Student: Which surface of the target, a heme-degrading monooxygenase from Bacillus, does this 68-residue minibinder cover?

Target: MIIVNNQVRVEKGSADHLVKRFNKQGQVEFMEGFLGMEVWVTQQTTDYDEVTIHTRWNRKEDFVNWTKSQAFGDAHAHGKAKPEGLLKNKITYYEVQVTRPALQKKKA

Starting binder: QASGRNFWRDLDEEVRELVRELGYRISERDAARKVRSLWFEKLQAGEDGSYYDLMEEALRRVRRRYAQ

Computed backbone of the complex, before any changes:
Amino acid sequence: MIIVNNQVRVEKGSADHLVKRFNKQGQVEFMEGFLGMEVWVTQQTTDYDEVTIHTRWNRKEDFVNWTKSQAFGDAHAHGKAKPEGLLKNKITYYEVQVTRPALQKKKA
Amino acid sequence: QASGRNFWRDLDEEVRELVRELGYRISERDAARKVRSLWFEKLQAGEDGSYYDLMEEALRRVRRRYAQ
């Protein structure tokens, strides 16, 4: 399993506008090998806001296929204009080595 | 159909402008392939920047290669 985190630094106060772009279901949810996504707001910043678009995929190739797709193109259609308040982006890849899911105690 | 906006359409428009600036030393098709290839390379390498920043950098690389 591959995790792709897109860390986005925006001007202080701008995180809410970016987060709201992800409130609706998109097309990525139907892509082969997509396992889910979350949008994170970093709690310990002072001079900027930081939003992480966290996605999970079966394989890195599944993520790459998404970036080649019309679904990706439609989701990122803002031309030469950067999102309001955008300062910096960094995309980082993680290979998941160990997973320990939460378990529930059953009533006997 | 009226929206017409798409990241790949934007890239193709940028490539058309670039090829014209270069006096058609490279075809639009070949330039688009090179820009897309560079974009994917930069993306997979984890280079800093938005998807559009990586597009701009890929365009700059092709411009430099064919400006001479």
């Amino acid at each position: 399993m591959i995790i792709v985190n897109n860390q986005v630094r925006v001007e202080k106060g701008s995180a809410d506008h970016l987060v709201k772009r992800f409130n609706k279901q998109g097309q990525v949810e139907f892509m082969e090998g997509f396992l889910g996504m979350e949008v994170w707001v970093t709690q310990q910043t002072t001079d900027y806001d930081e939003v992480t678009i966290h996605t999970r995929w079966n394989r890195k190739e599944d993520f790459v296929n998404w970036t080649k797709s019309q679904a990706f193109g439609d989701a990122h259609a803002h031309g030469k204009a950067k999102p309001e308040g955008l300062l910096k982006n960094k995309i980082t890849y993680y290979e998941v080595q160990v997973t320990r899911p939460a378990l529930q105690k059953k009533k006997a | 159909q009226a929206s017409g906006r798409n990241f790949w359409r934007d890239l193709d428009e940028e490539v058309r402008e670039l090829v014209r600036e270069l006096g058609y030393r490279i075809s639009e098709r070949d330039a688009a392939r090179k820009v897309r290839s560079l974009w994917f390379e930069k993306l997979q390498a984890g280079e800093d920047g938005s998807y559009y920043d990586l597009m701009e950098e890929a365009l700059r690389r092709v411009r430099r290669r064919y400006a001479q």

Tutor: It covers a helical stretch from K60 to H76, the following loop, and a strand from K88 to Y93. All structures here are computed, so every effect on binding is a prediction rather than a measurement. Each variant is compared with the parent, the best design so far.

Student: What does F7Q do to the binder?

Tutor: It comes out far behind in the prediction. In the parent, F7 in helix 1 rests against target F72, G73 and H76. The variant has no reliable placement, perhaps because polar glutamine cannot replace that aromatic packing.

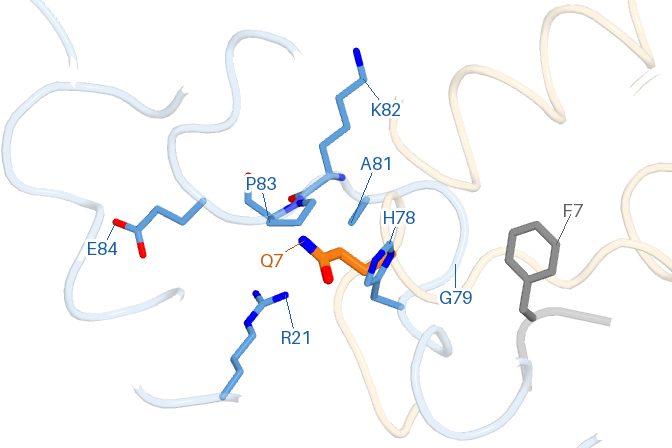
F7Q overlaid on the parent's pose near target H78, G79 and K82, with the old side chain gray, the new one orange and target residues blue. Only one of the repeated predictions is pictured each time, with dashes for its possible hydrogen bonds; some don't hold up in repeat predictions, and the text doesn't count them.

Student: And R5K, N6H and Y52F together?

Tutor: The calculation disfavors them, leaving the binding mode uncertain. The parent's loop residue N6 hydrogen-bonds to target D74, Y52 in helix 3 bonds to the backbone of target H76 and G79, and R5 only grazes the surface. Lost hydrogen bonds could be responsible, but no substitution is isolated.

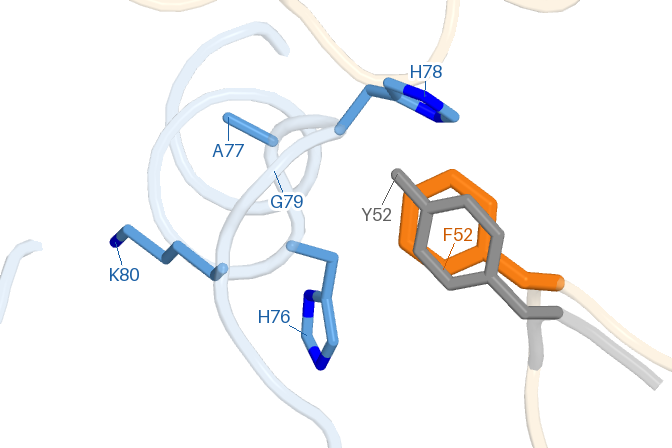
Y52F beside target H76, H78 and G79.

Student: What about R5S, N6S and Q44P?

Tutor: They are predicted to destabilize the complex greatly, and no clear pose emerges. Serine at position 6 may fall short of target D74. Binder Q44 makes little contact, but proline there could distort helix 2.

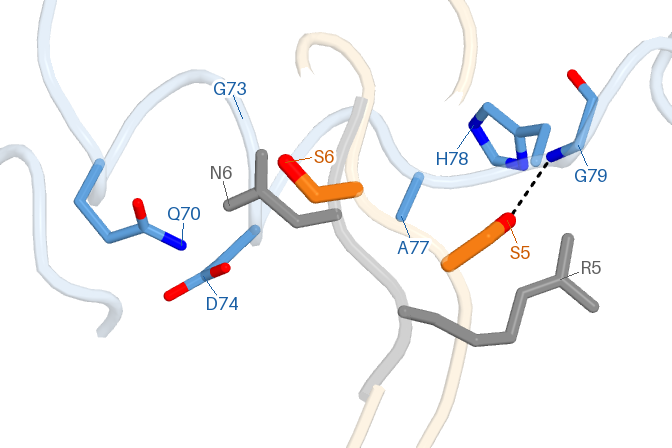
N6S and R5S near target G73, D74 and A77.

Student: How does N6E with G49A fare?

Tutor: It falls far behind in the prediction, with no dependable pose. Glutamate would bring a negative charge beside target D74. Binder G49 makes a backbone hydrogen bond with target N89, and its loop may need a shape that glycine adopts more easily than alanine. Either could matter.

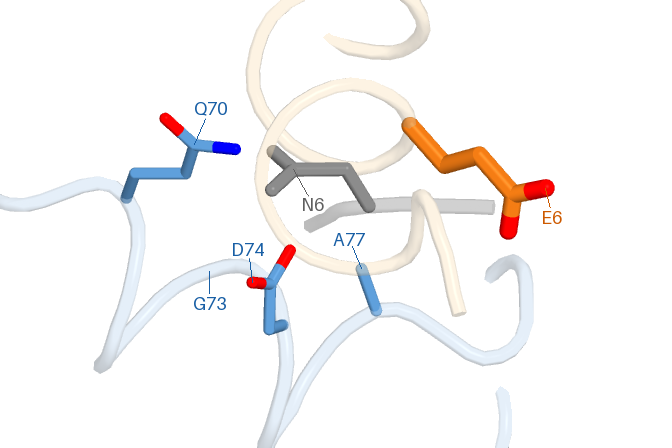
N6E near target Q70, G73 and D74.

Student: What happens with Q44K and E47V?

Tutor: This pair comes out ahead in the prediction and becomes the parent. Where Q44 only brushed the target, K44 lies against target V64 and hydrogen-bonds through its backbone to K60. Loop residue E47 had no lasting contact, whereas V47 packs against target I91 and pairs with its backbone. Valine's preference for extended conformations plausibly suits that strand, though the credit cannot be divided. Elsewhere, binder F40 gains target V64, while some contacts go, including binder F7 with target H76.

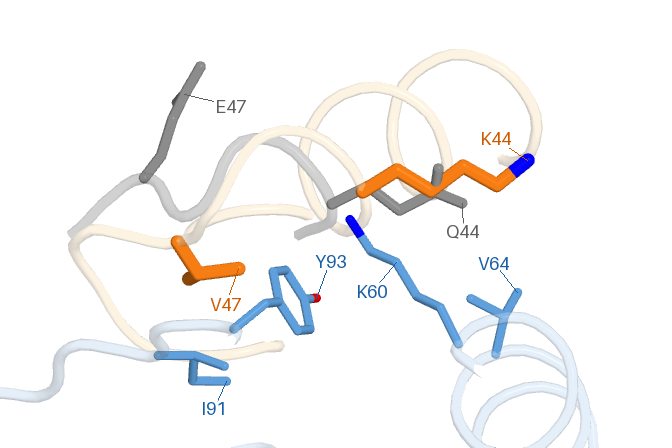
Q44K and E47V with target K60, V64, I91 and Y93.

Student: And Y51H on this parent?

Tutor: It is strongly disfavored by the calculation. Y51 in helix 3 nestles against target F72, H76 and I91, spanning helix and strand. The variant cannot be placed reliably, suggesting that histidine is too small or polar for this patch.

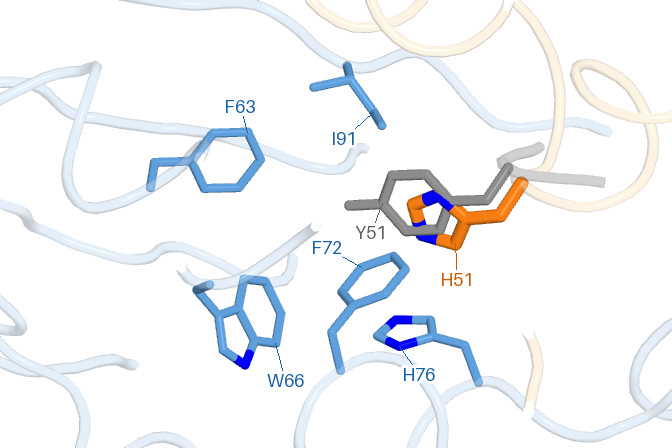
Y51H among target F63, W66, F72, H76 and I91.

Student: What of N6E with W8Y?

Tutor: The prediction puts it far behind, without a settled pose. W8 in helix 1 covers target T67, K68 and F72 and hydrogen-bonds to the T67 backbone. Tyrosine may not reproduce that fit, but N6E could also be responsible.

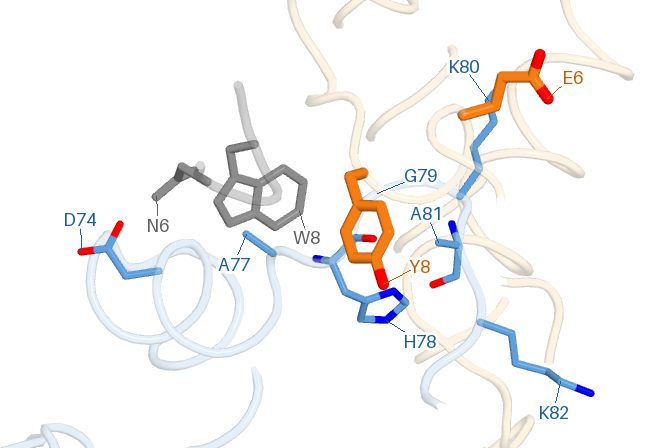
W8Y and N6E overlaid on the parent's pose, with target D74, H78 and K80.

Student: Suppose N6K, G49A and Y52F are combined?

Tutor: The calculation heavily disfavors that variant and gives no trustworthy arrangement. The original residues hydrogen-bond to target D74, N89 and G79, respectively, so separate attachment points are at risk together.

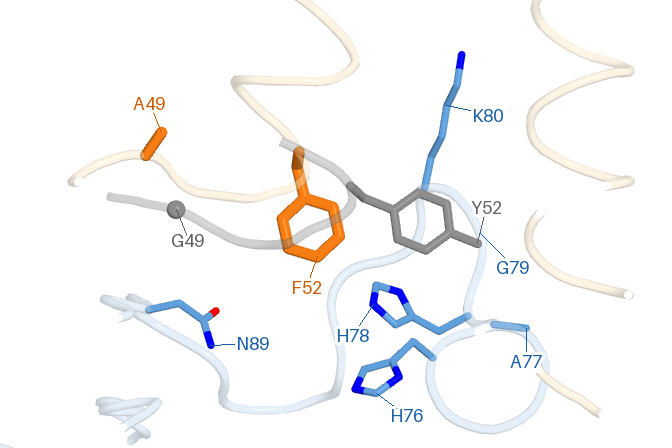
Y52F and G49A overlaid on the parent's pose, with target H76, G79 and N89.

Student: How about E14Q, S50E and Y52L?

Tutor: A large destabilization is predicted, and the new contacts are uncertain. E14Q removes the helix 1 charge that pairs with target K80, and Y52L removes the ring lying against target H78 and G79. Binder S50, in a loop, only skims target N89, so its contacts explain little.

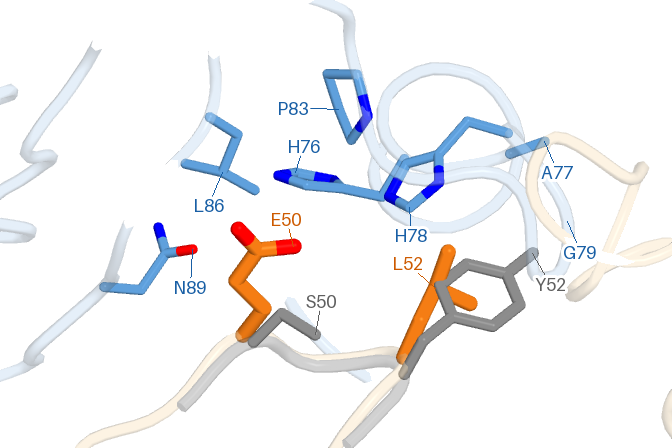
Y52L and S50E overlaid on the parent's pose, with target H78, G79 and N89.

Student: And E14Q, V47I and Y52W?

Tutor: They come out about level in the prediction, so the parent stays. Binder Q14 touches target K80 without the salt bridge, and I47 keeps valine's contacts. W52 gives up the bond to target G79 but spreads across H76, H78, A81, K82 and P83. Gains and losses may cancel.

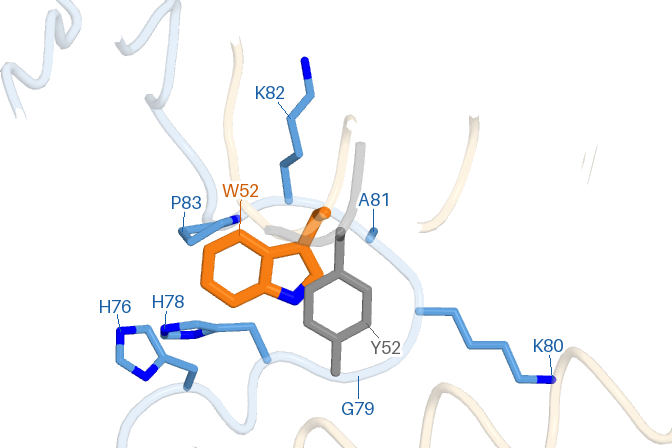
Y52W with target H76, H78, A81, K82 and P83.

Student: What does Y51S do?

Tutor: It is predicted to destabilize the complex severely, leaving no convincing pose. Serine keeps a hydroxyl but loses the ring that meets target F72, H76 and I91. Together with Y51H, this suggests a need for a large, mostly nonpolar surface.

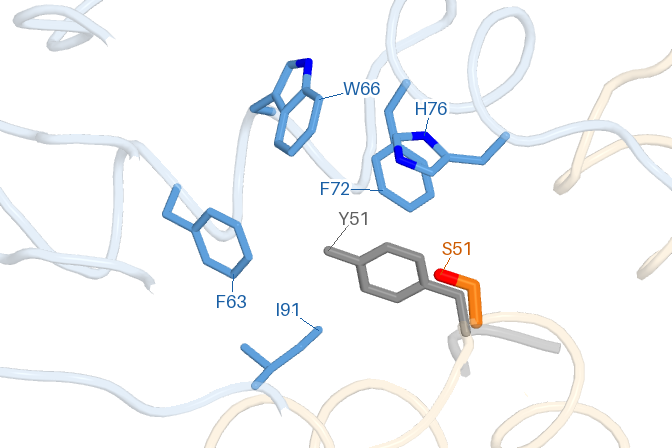
Y51S overlaid on the parent's pose, with target F72, H76 and I91.

Student: What about R5Q, F7Y and Y51Q?

Tutor: That variant lands far behind in the prediction, with its placement unresolved. Binder R5 is peripheral, but F7 and Y51 both lean on target F72. Making both more polar may suit that hydrophobic neighbor poorly, although their effects cannot be separated.

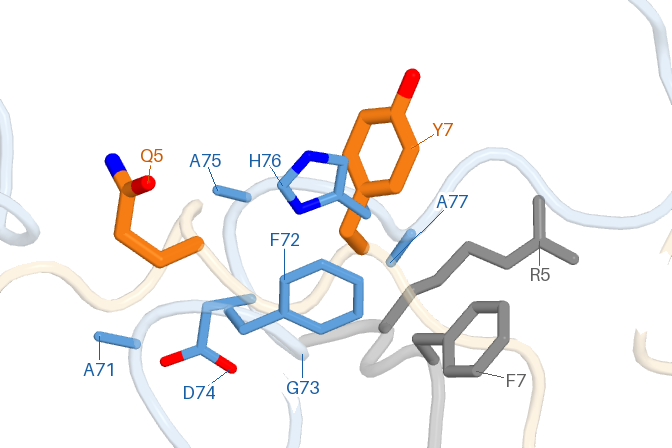
F7Y and R5Q overlaid on the parent's pose, with target F72, G73 and D74.

Student: How do K44Q and L54Y compare with the parent?

Tutor: They are disfavored by the calculation. Restoring glutamine loosens the contacts with target K60 and V64, while Y54 in helix 3 scarcely reaches target I91, where leucine made no steady contact. Binder F40 also loses target V64, and V47 its backbone bond to I91. The reversal is a plausible cause, but is not isolated.

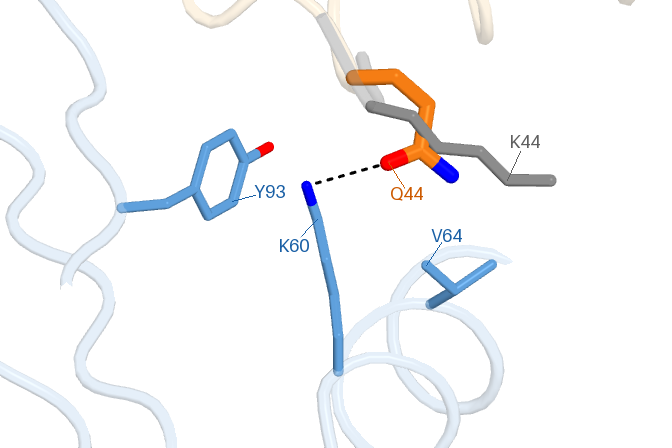
K44Q beside target K60, V64 and Y93.

Student: And R5E with F7H?

Tutor: The pair comes out far behind in the prediction and lacks a reliable pose. Histidine may cover target F72 and G73 less well than phenylalanine, consistent with F7Q, and glutamate could repel target D74.

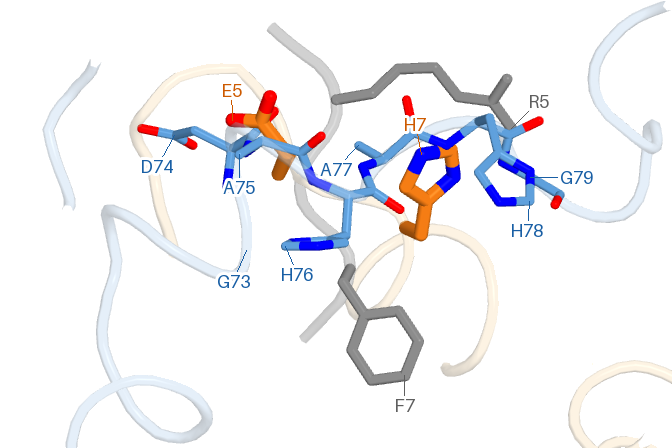
F7H and R5E overlaid on the parent's pose, with target G73, D74 and H76.

Student: What does Y52W do alone?

Tutor: It is predicted to stabilize the complex and is carried forward. Tyrosine's contacts with target H78 and G79 give way to tryptophan packing against H76 and A81, and binder F7 regains target H76. The broader ring seems to suit this loop, which suggests that E14Q, V47I or both offset its benefit earlier.

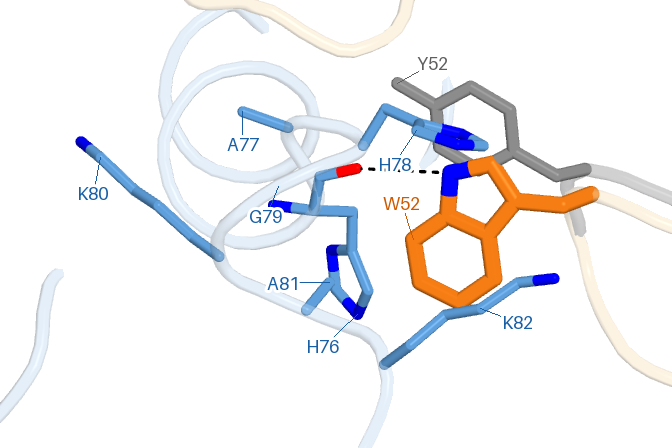
Y52W near target H76, H78, G79 and A81.

Student: What happens with K42M, L54Y and M55R?

Tutor: The calculation favors them, and all are kept. None of the old residues held a steady target contact. Now R55 in helix 3 hydrogen-bonds to the backbone of target G79, a natural role for a long donor side chain. Y54 grazes target I91, and M42 in helix 2 stays off the interface. Salt bridges form from binder E17 to target K80 and binder D48 to target K90, while V47 loses its hold on I91. R55 offers the most direct explanation, but its share is unknown.

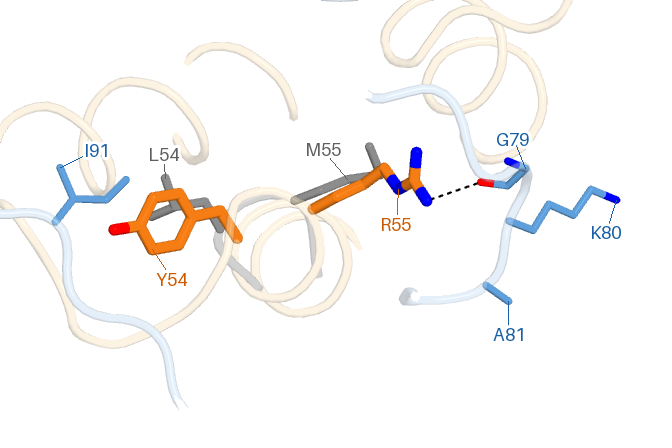
M55R and L54Y with target G79, K80, A81 and I91.

Student: Which design is best overall?

Tutor: That one, carrying K42M, Q44K, E47V, Y52W, L54Y and M55R. It comes out far ahead of the start in the prediction, with a confidently modeled interface.

Final binder: QASGRNFWRDLDEEVRELVRELGYRISERDAARKVRSLWFEMLKAGVDGSYWDYREEALRRVRRRYAQ

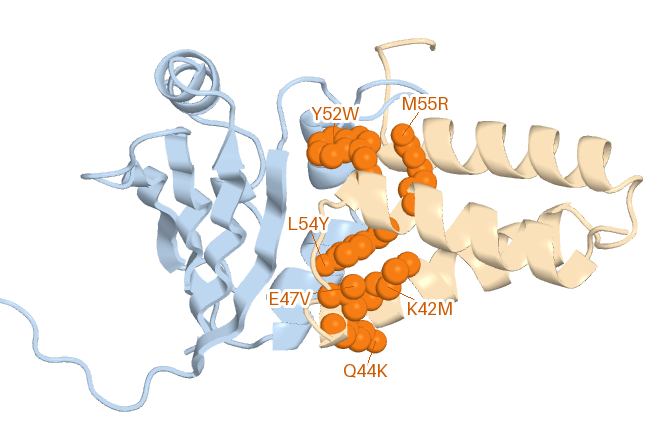
The whole final complex, with the target pale blue, the binder pale orange and side chains that differ from the start as orange spheres.

Student: So what does this target want from a binder?

Tutor: The predictions favor an aromatic core of binder F7, W8, W39 and Y51 around target F72, with hydrophobic F40 and L43 along the target helix and tryptophan at 52 against target H76 and the following loop. Single substitutions support F7, Y51 and W52 most directly.

Around that core, they favor binder N6 bonding to target D74, G49 pairing with target N89, and acidic residues at 17, 48 and 53 facing target K80, K90 and K82. Long side chains at 44 and 55, lysine and arginine here, reach target V64 and G79, though their support comes from combined substitutions.

They argue against smaller, more polar residues at 7 and 51 and, less certainly, against replacing N6 or G49 or putting proline in helix 2.